Fitting an antibody to the strands of a signal peptidase

A site made largely of beta strands poses two chemical problems at once. Its exposed backbone groups need hydrogen-bond partners when water is displaced, while its hydrophobic side chains need a surface of matching shape. The site here, on signal peptidase I from Mesomycoplasma, has strands rich in isoleucine, valine and leucine, bordered by polar loops.

The target sequence is: MFPTLQHGQKIFINRVKSPKRNDIVAFNYKEIVLIKRILGLPGDKIIVKDNEIYINDKKVATFIKSATFLFDGIVPENKFFAVGDNLENSSDSRDFGFFDLDDVIGIL

The binder is an antibody Fv, which starts as: VH: QVQLVESGGGVVRPGRSLRLSCAASGFTFSDNYMNWVRQAPGKGLEWVAYIKSDGSEKYYRDSVKGRFTISRDDSKNTLYLQMNSLRTEDTAVYYCARNNSRIEYDGDNPNIFAVWGLGTTVTVSS VL: DIVMTQSPLSLSVTPGEPASISCRSSQSYLENNGPNFVDWYLQKPGHSPQLLIYLVFVRASGVPDRFSGSGSGTEYTLKISRVEAEDVGVYYCMQSTEYPLTFGQGTKLEIK

Predicted complex (target, then binder):
């Protein structure tokens, strides 16, 4: 969230709310807008293995399709891990890796 | 460049039929979901019907179900609305609208009317 | 059917001043039913409608940054930070989360 600057002629700066885990966000990716649910934020431990997703050692999802990326690590600074709610019909972090928080347009 | 042009409107008596056409140009018609939206004289906007890009899904507002049929011919870049058993309350300007924004969502894609036609007037009166 | 209720139905604004239009939905999507898809359209006098805002807050291509959208749950707002003469017309909100798609009744914006 960027600081707000005020002076004699009031200037209003758009603020980007910090997304929380389980928020549904709209974000830019390769000139399209994706709508996905955040499962991991910076500092969260992500494991994707055996068609299962673990966040901080808790299983949060199972799925049938193959994941392109194997995850076993910490979400980096300024990144997030997000998936579609229809896990079988979504191209998301399992296919593209981490997304950039700077690309988030807003929380739905 | 991107353009939608409706035609086929007119004045008809209740119980008759009309077929509206919407000619599309300047974009890849076959990639786009299409809608009909109408506006009665002096009234607000009212969604009428939707058709998926491959034609596999269609939805209608309840007041037109069974009477109206939305269809498309991708070889002619044309959207259609067959309106049977017309009633006086169907009197409106009819717009076609392209539902094409570059959004990837794994549920039902939102209907976002990014491009609108010029409209064609349908008047149903005794 | 989801009813979209706009307020006010008419407003008159001095050029350069802000305007705000509210849209209330009869239902909320709070339980994992997916995101709320609320859009805003402007119909200028004698013209077809045009898209201003989609997905609650995303400006359509070519729409000036003085237009902004916000909201969640059942409450959605379109703001114009500085109204210009070209902004006159009727503003409609629309929900596209569920069929049938439904518009608000419209808000007529005029210049004082």
């Amino acid at each position: 969230m960027f600081p707000t600057l005020q002076h004699g002629q009031k200037i209003f700066i758009n603020r980007v709310k910090s997304p929380k885990r389980n928020d549904i966000v709209a974000f830019n990716y390769k000139e399209i807008v994706l709508i996905k649910r955040i499962l991991g934020l910076p500092g969260d431990k992500i494991i994707v293995k055996d068609n299962e997703i673990y966040i901080n050692d808790k299983k949060v999802a199972t799925f049938i399709k193959s994941a392109t990326f194997l995850f076993d690590g910490i979400v980096p600074e300024n990144k997030f891990f997000a998936v579609g709610d229809n896990l079988e019909n979504s191209s998301d972090s399992r296919d593209f890796g981490f997304f950039d928080l700077d690309d988030v347009i807003g929380i739905l | 460049q991107v353009q939608l042009v409706e035609s086929g409107g007119g004045v008809v008596r209740p119980g008759r039929s009309l077929r509206l056409s919407c000619a599309a140009s300047g974009f890849t018609f076959s990639d786009n979901y299409m809608n009909w939206v109408r506006q009665a004289p002096g009234k607000g906007l009212e969604w009428v019907a939707y058709i998926k890009s491959d034609g596999s899904e269609k939805y209608y507002r309840d007041s037109v179900k069974g009477r109206f049929t939305i269809s498309r011919d991708d070889s002619k870049n044309t959207l259609y609305l067959q309106m049977n058993s017309l009633r006086t309350e169907d009197t409106a300007v009819y717009y076609c609208a392209r539902n094409n924004s570059r959004i990837e969502y794994d549920g039902d894609n939102p209907n976002i009317f990014a491009v609108w036609g010029l409209g064609t007037t349908v008047t149903v009166s005794s | 059917d989801i009813v979209m209720t706009q307020s006010p139905l008419s407003l008159s604004v001095t050029p350069g001043e802000p305007a705000s239009i509210s849209c209330r939905s009869s239902q909320s999507y709070l339980e994992n039913n997916g995101p709320n898809f609320v859009d805003w359209y402007l119909q200028k006098p004698g013209h077809s409608p045009q898209l201003l805002i989609y997905l609650v807050f995303v400006r359509a291509s070519g729409v000036p940054d003085r237009f902004s959208g916000s909201g969640s749950g059942t409450e959605y707002t379109l703001k114009i930070s500085r109204v210009e003469a070209e902004d006159v017309g009727v503003y409609y909100c629309m929900q596209s989360t569920e069929y049938p798609l439904t518009f608000g009744q419209g808000t007529k914006l005029e210049i004082k």

All structures and binding outcomes here are computed, not measured. Binder residues are marked VH or VL and numbered sequentially along each chain. Each candidate is made from, and compared with, the best variant so far, called the working design.

VL F37, in CDR-L1, rests against target I35. How does VL F37L look for binding? Promising: predicted binding improves, and this becomes the working design. The leucine only grazes target I35 and L108, but VL L55 now packs against target L108. Removing the ring may let the neighboring surface settle closer.

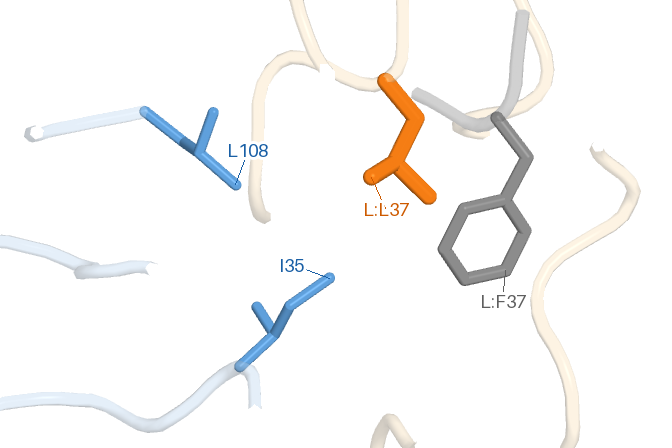
VL F37L beside target I35 and L108, with the old side chain in gray, the new one in orange and target residues in blue. Here and below, any dashes link polar atoms that lie close in one sampled model; the text counts only contacts that most of the models share.

In CDR-H3, VH I103 lies against target V33 and I35, while VH D108 has no steady partner. Does VH I103W/D108S weaken or strengthen the association? It greatly weakens the predicted association and is dropped. No reliable pose emerges. Tryptophan may be too bulky beside the strand, though the two edits cannot be separated.

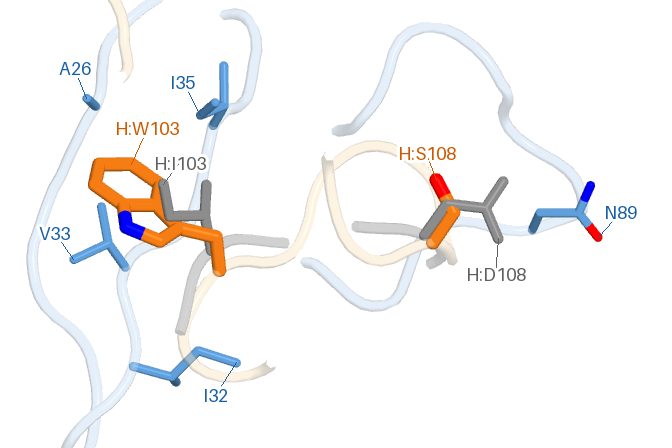
VH I103W/D108S with target A26, I32, V33, I35 and N89.

VH D106 hydrogen-bonds to the loop backbone at target D85 and N86, whereas VL R59, in CDR-L2, makes no lasting contact. Is VH D106K/VL R59L deleterious to binding? Yes, it is predicted to be, so the working design stays. The lysine loses those bonds and merely brushes target N86 and N89. VL L59 finds no partner, and VL L55 loses target L108. The likely cost is the carboxylate, which can accept hydrogen bonds from backbone amides as lysine's charged tip cannot.

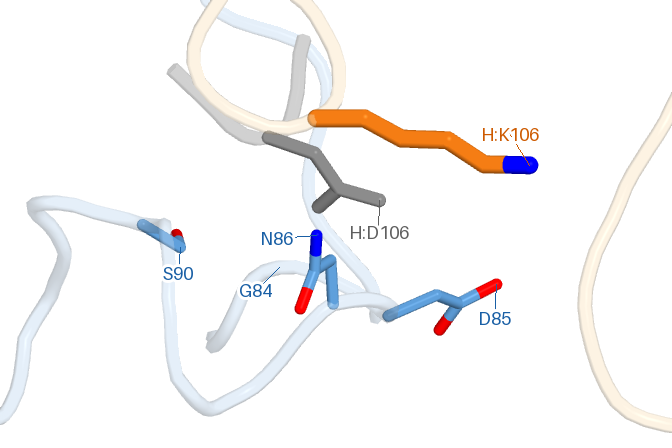
VH D106K beside target G84, D85, N86 and S90.

In CDR-L2, VL L55 packs against target I35 and L108, and VL V58 just reaches target I105. Is the VL L55F/V58R candidate a better binder? No, it is predicted to be far poorer and is set aside. Its pose is too uncertain to read. A larger ring could crowd the interface, or a charge could be costly on this hydrophobic patch.

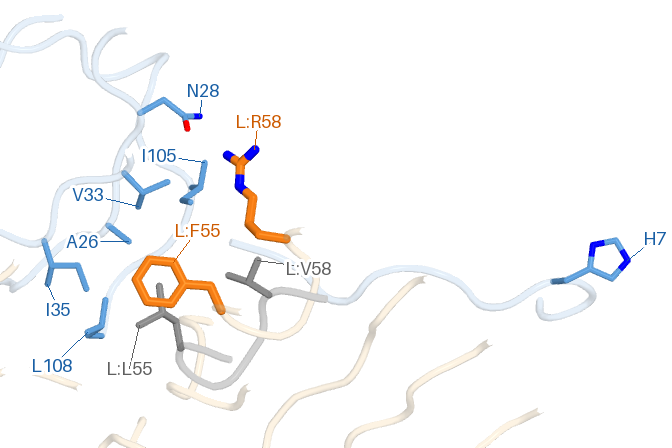
VL L55F/V58R with target residues including V33, I35, I105 and L108.

VL V56 and V58 make only glancing contact with target L108 and I105, respectively. Is VL V56I/V58I a stronger or weaker binder? Stronger, by prediction, and both edits carry forward. Each isoleucine packs against the residue its valine scarcely reached. An extra carbon probably closes a small gap while preserving the branched shape, although neither edit can claim the gain alone.

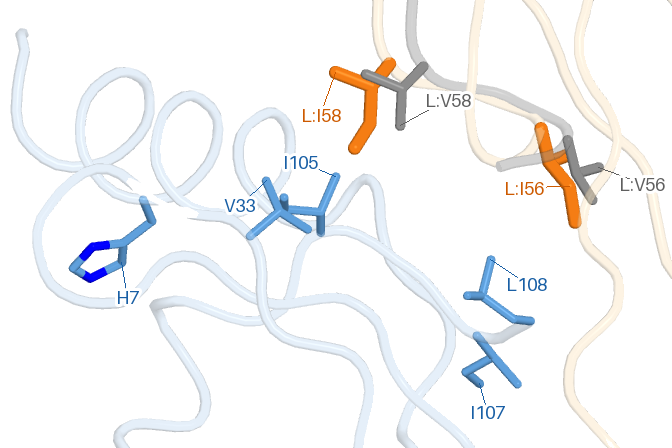
VL V56I/V58I with target H7, V33, I105, I107 and L108.

VH R102 forms a salt bridge with target E31, hydrogen-bonds to that residue's backbone, and pairs its own backbone with target V33. VH G107 lightly touches target N89. How does VH R102S/G107P look for binding? Very poor: predicted binding deteriorates sharply, and neither edit is kept. There is no dependable pose to inspect. Proline may restrict a turn that needs glycine, but the serine could also contribute.

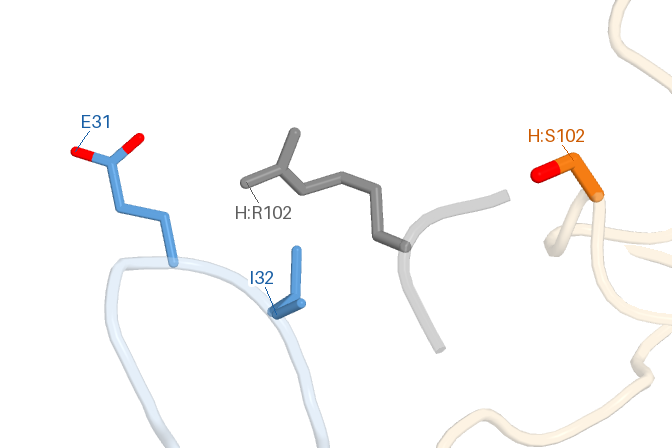
VH R102S near target E31 and I32, with the variant laid onto the earlier design's pose.

VL F57 spreads its ring across target I105, G106 and L108, while VH R102 holds target E31 and V33. Does VH R102N/VL F57L weaken or strengthen the association? The modelled association is much weaker, and the pair is dropped. The asparagine keeps only the backbone bond to target V33, and the leucine reaches only target L108. The pose shifts: VL L55 and I56 lose target L108, and VH I103 loses target I35. The ring may help seat the surrounding interface.

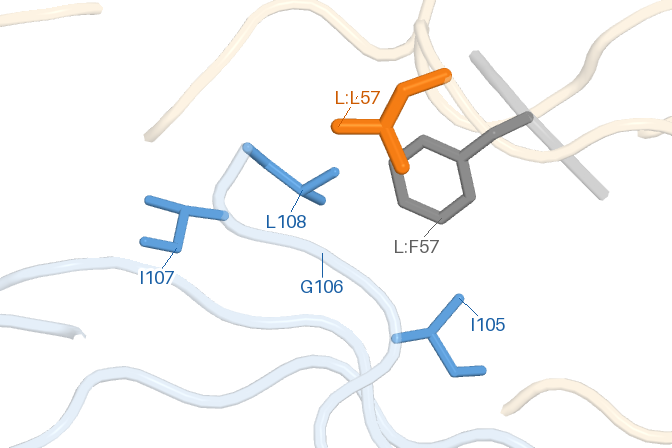
VL F57L with target I105, G106, I107 and L108.

VL P35 nestles against target I24, I35 and L108. With the arginine facing target E31 also replaced, is VH R102N/VL P35V deleterious? Yes, predicted binding falls, and the working design stands. The valine keeps target I24 and L108 but misses I35, and the salt bridge is gone. VH I103 and VL L55 also lose packing, although VH D106 gains a bond to target N89. Proline's rigidity may help shape CDR-L1, but its effect is not isolated.

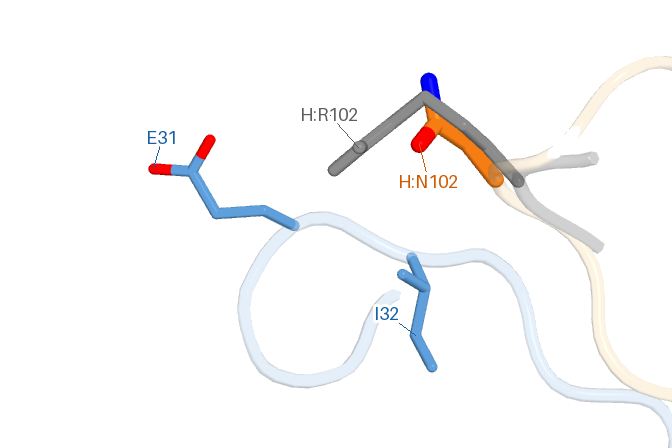
VH R102N beside target E31 and I32.

VH Y105 leans on target I35, and VL F57 covers target I105, G106 and L108. Is VH Y105R/VL F57N a better binder? No, it is computed to be much poorer and is discarded. The arginine still packs against target I35, but the asparagine trades the ring's packing for a hydrogen bond to the backbone of target I107. The pose moves, and VL I56 loses target L108. A polar bond seems a poor substitute for broad hydrophobic cover.

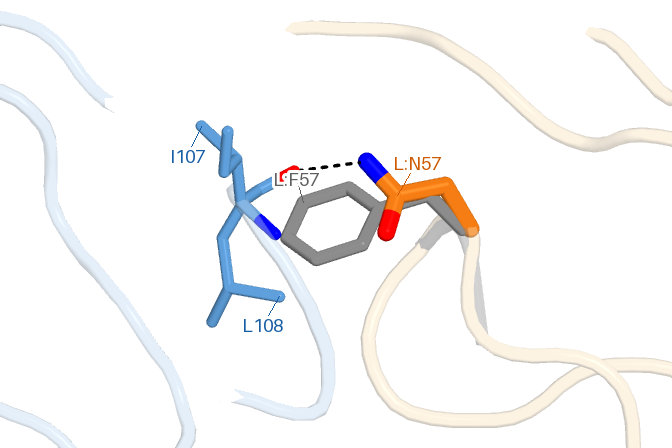
VL F57N near target I107 and L108, with the old binder laid onto the new pose.

VH R102 bridges to target E31, and its neighbor VH I103 contacts target V33 and I35. Is VH R102N/I103V a stronger or weaker binder? Stronger in the prediction, so it becomes the working design. The asparagine retains the backbone bond to target V33, and the valine packs against target I35. The salt bridge is evidently dispensable in this combination. Smaller side chains may sit more easily along the strand, but the contacts do not explain the gain.

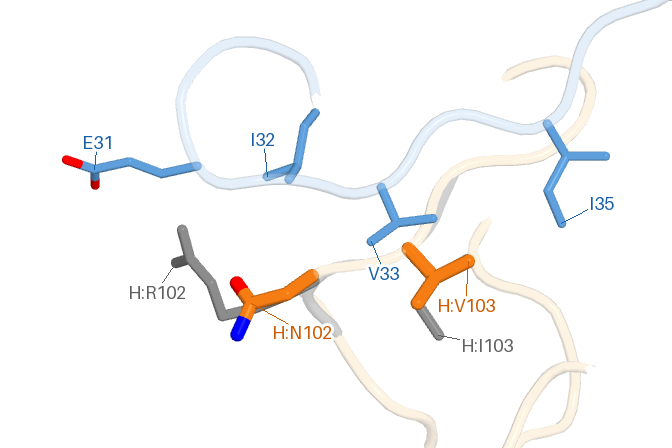
VH R102N/I103V with target E31, I32, V33 and I35.

VL I58 now sits against target V33 and I105. How does VL I58F look for binding? Very poor: computed binding drops steeply, so isoleucine stays. The ring reaches target A26 and I105, but the pose shifts and VL F57 loses target I105 and G106. The added bulk appears to displace its neighbor.

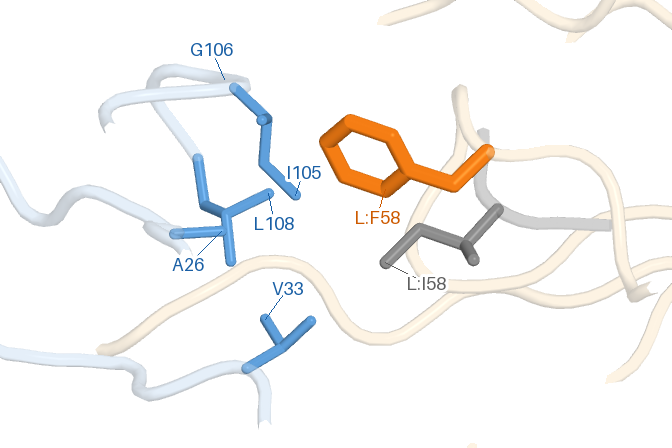
VL I58F with target A26, V33, I105, G106 and L108.

VH E104 pairs its backbone with target V33 and I35 and rests on target L34. Does VH E104K weaken or strengthen the association? Neither: predicted binding is about the same, and glutamate is retained. Lysine makes the same contacts, while VH G107 gains a backbone bond to target N89. Tolerance of a charge reversal suggests that this position works mainly through its backbone.

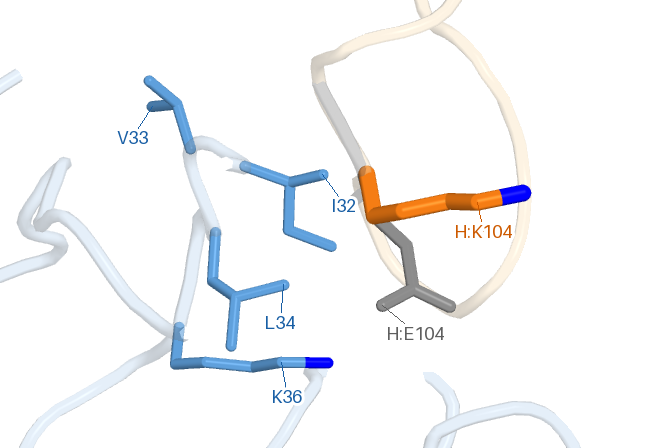
VH E104K with target I32, V33, L34 and K36.

VH V103 contacts target I35, and VH G107 skims target N89. Is VH V103I/G107T deleterious? Yes, severely so in the prediction, and it is rejected. The isoleucine still meets target I35, while the threonine hydrogen-bonds to target N89 and packs against N89 and S90. These added contacts do not account for the loss. The loop may need a conformation that favors glycine, though restoring isoleucine could also matter.

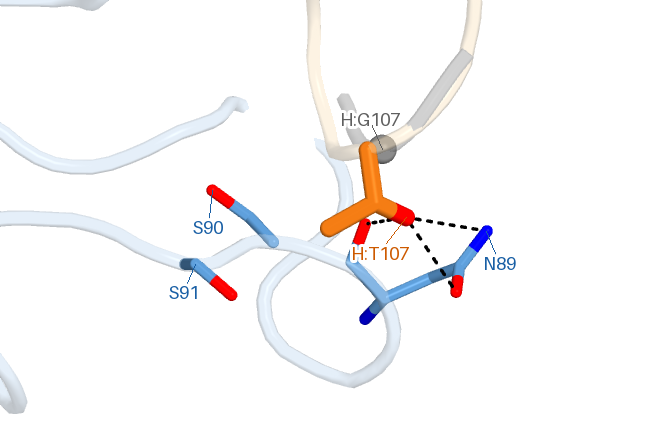
VH G107T beside target N89, S90 and S91.

VH D108 still has no stable contact, while VL F57 lies over target I105, G106 and L108. Is VH D108N/VL F57H a better binder? No, it is predicted to be far poorer and is not kept. The asparagine stays unengaged. The histidine contacts target G106 and I107 and bonds to the latter's backbone, but VL N36 and L55 lose contacts with target L108, and VH V103 loses target I35. The smaller, more polar ring is the likelier cause.

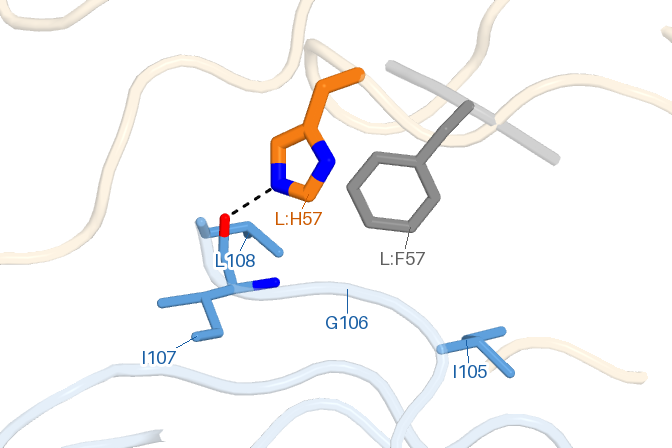
VL F57H with target I105, G106, I107 and L108.

VH N102 pairs with the backbone of target V33, and VL G34 grazes target I24. Is VH N102V/VL G34L a stronger or weaker binder? Much weaker, as modelled, so the working design holds. Both new residues keep the old contacts, leaving the drop unexplained. Losing glycine's flexibility or adding a branch near the backbone might strain a loop.

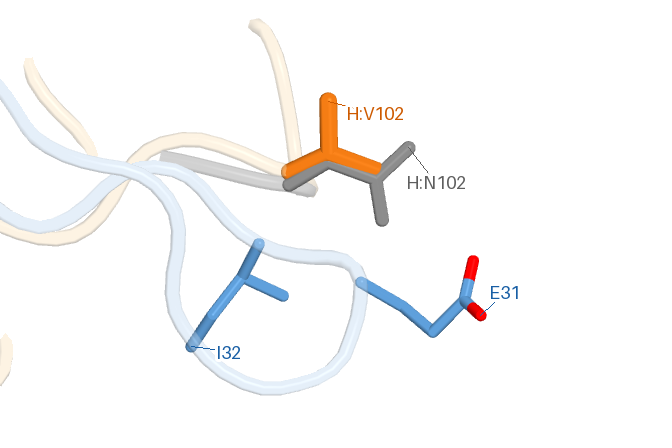
VH N102V beside target E31 and I32.

How does VL F57H look on its own, replacing just the ring that covers target I105, G106 and L108? Very poor: predicted binding deteriorates greatly, and phenylalanine stays. No trustworthy pose results, but this edit alone is enough for a large loss. Aromatic character appears insufficient without phenylalanine's size and hydrophobicity.

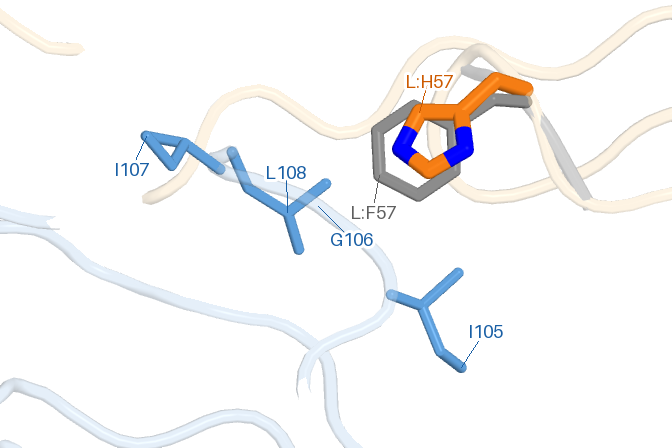
VL F57H near target I105, G106, I107 and L108, with the variant laid onto the earlier design's pose.

The best design of the series combines VH R102N/I103V with VL F37L/V56I/V58I. It is predicted to bind far better than the start, and its interface is modelled with confidence.

Its sequence is: VH: QVQLVESGGGVVRPGRSLRLSCAASGFTFSDNYMNWVRQAPGKGLEWVAYIKSDGSEKYYRDSVKGRFTISRDDSKNTLYLQMNSLRTEDTAVYYCARNNSNVEYDGDNPNIFAVWGLGTTVTVSS VL: DIVMTQSPLSLSVTPGEPASISCRSSQSYLENNGPNLVDWYLQKPGHSPQLLIYLIFIRASGVPDRFSGSGSGTEYTLKISRVEAEDVGVYYCMQSTEYPLTFGQGTKLEIK

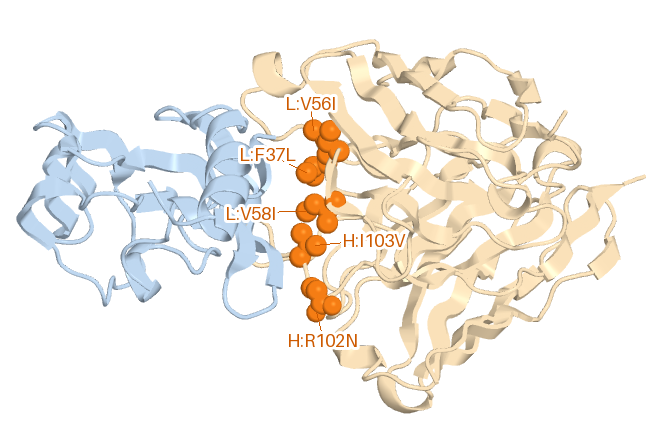
The whole final complex, with the target in pale blue, the binder in pale orange and side chains that differ from the start as orange spheres.

The predictions favor a binder that pairs with the target's backbone and closely covers its hydrophobic side chains. In CDR-H3, VH N102 and E104 supply the backbone bonds along target V33 and I35, with either charge tolerated at VH 104. VH V103 and Y105 pack against target I35, and VH D106 offers a hydrogen-bond acceptor to the loop at target D85 and N86.

In CDR-L2, the favored arrangement is phenylalanine at VL 57, over target I105, G106 and L108, flanked by medium aliphatic side chains at VL 55, 56 and 58. In CDR-L1, leucine is preferred to phenylalanine at VL 37, VL P35 covers target I24 and L108, and VL N33 and N36 hydrogen-bond to target R37 and L108, respectively.

The clearest things to avoid are histidine at VL 57 and phenylalanine at VL 58. Paired edits also argue, less firmly, against other small replacements at VL 57, large rings at VH 103 or VL 55, positive charge at VH 106 or VL 58, and replacing VH G107, VL G34 or VL P35.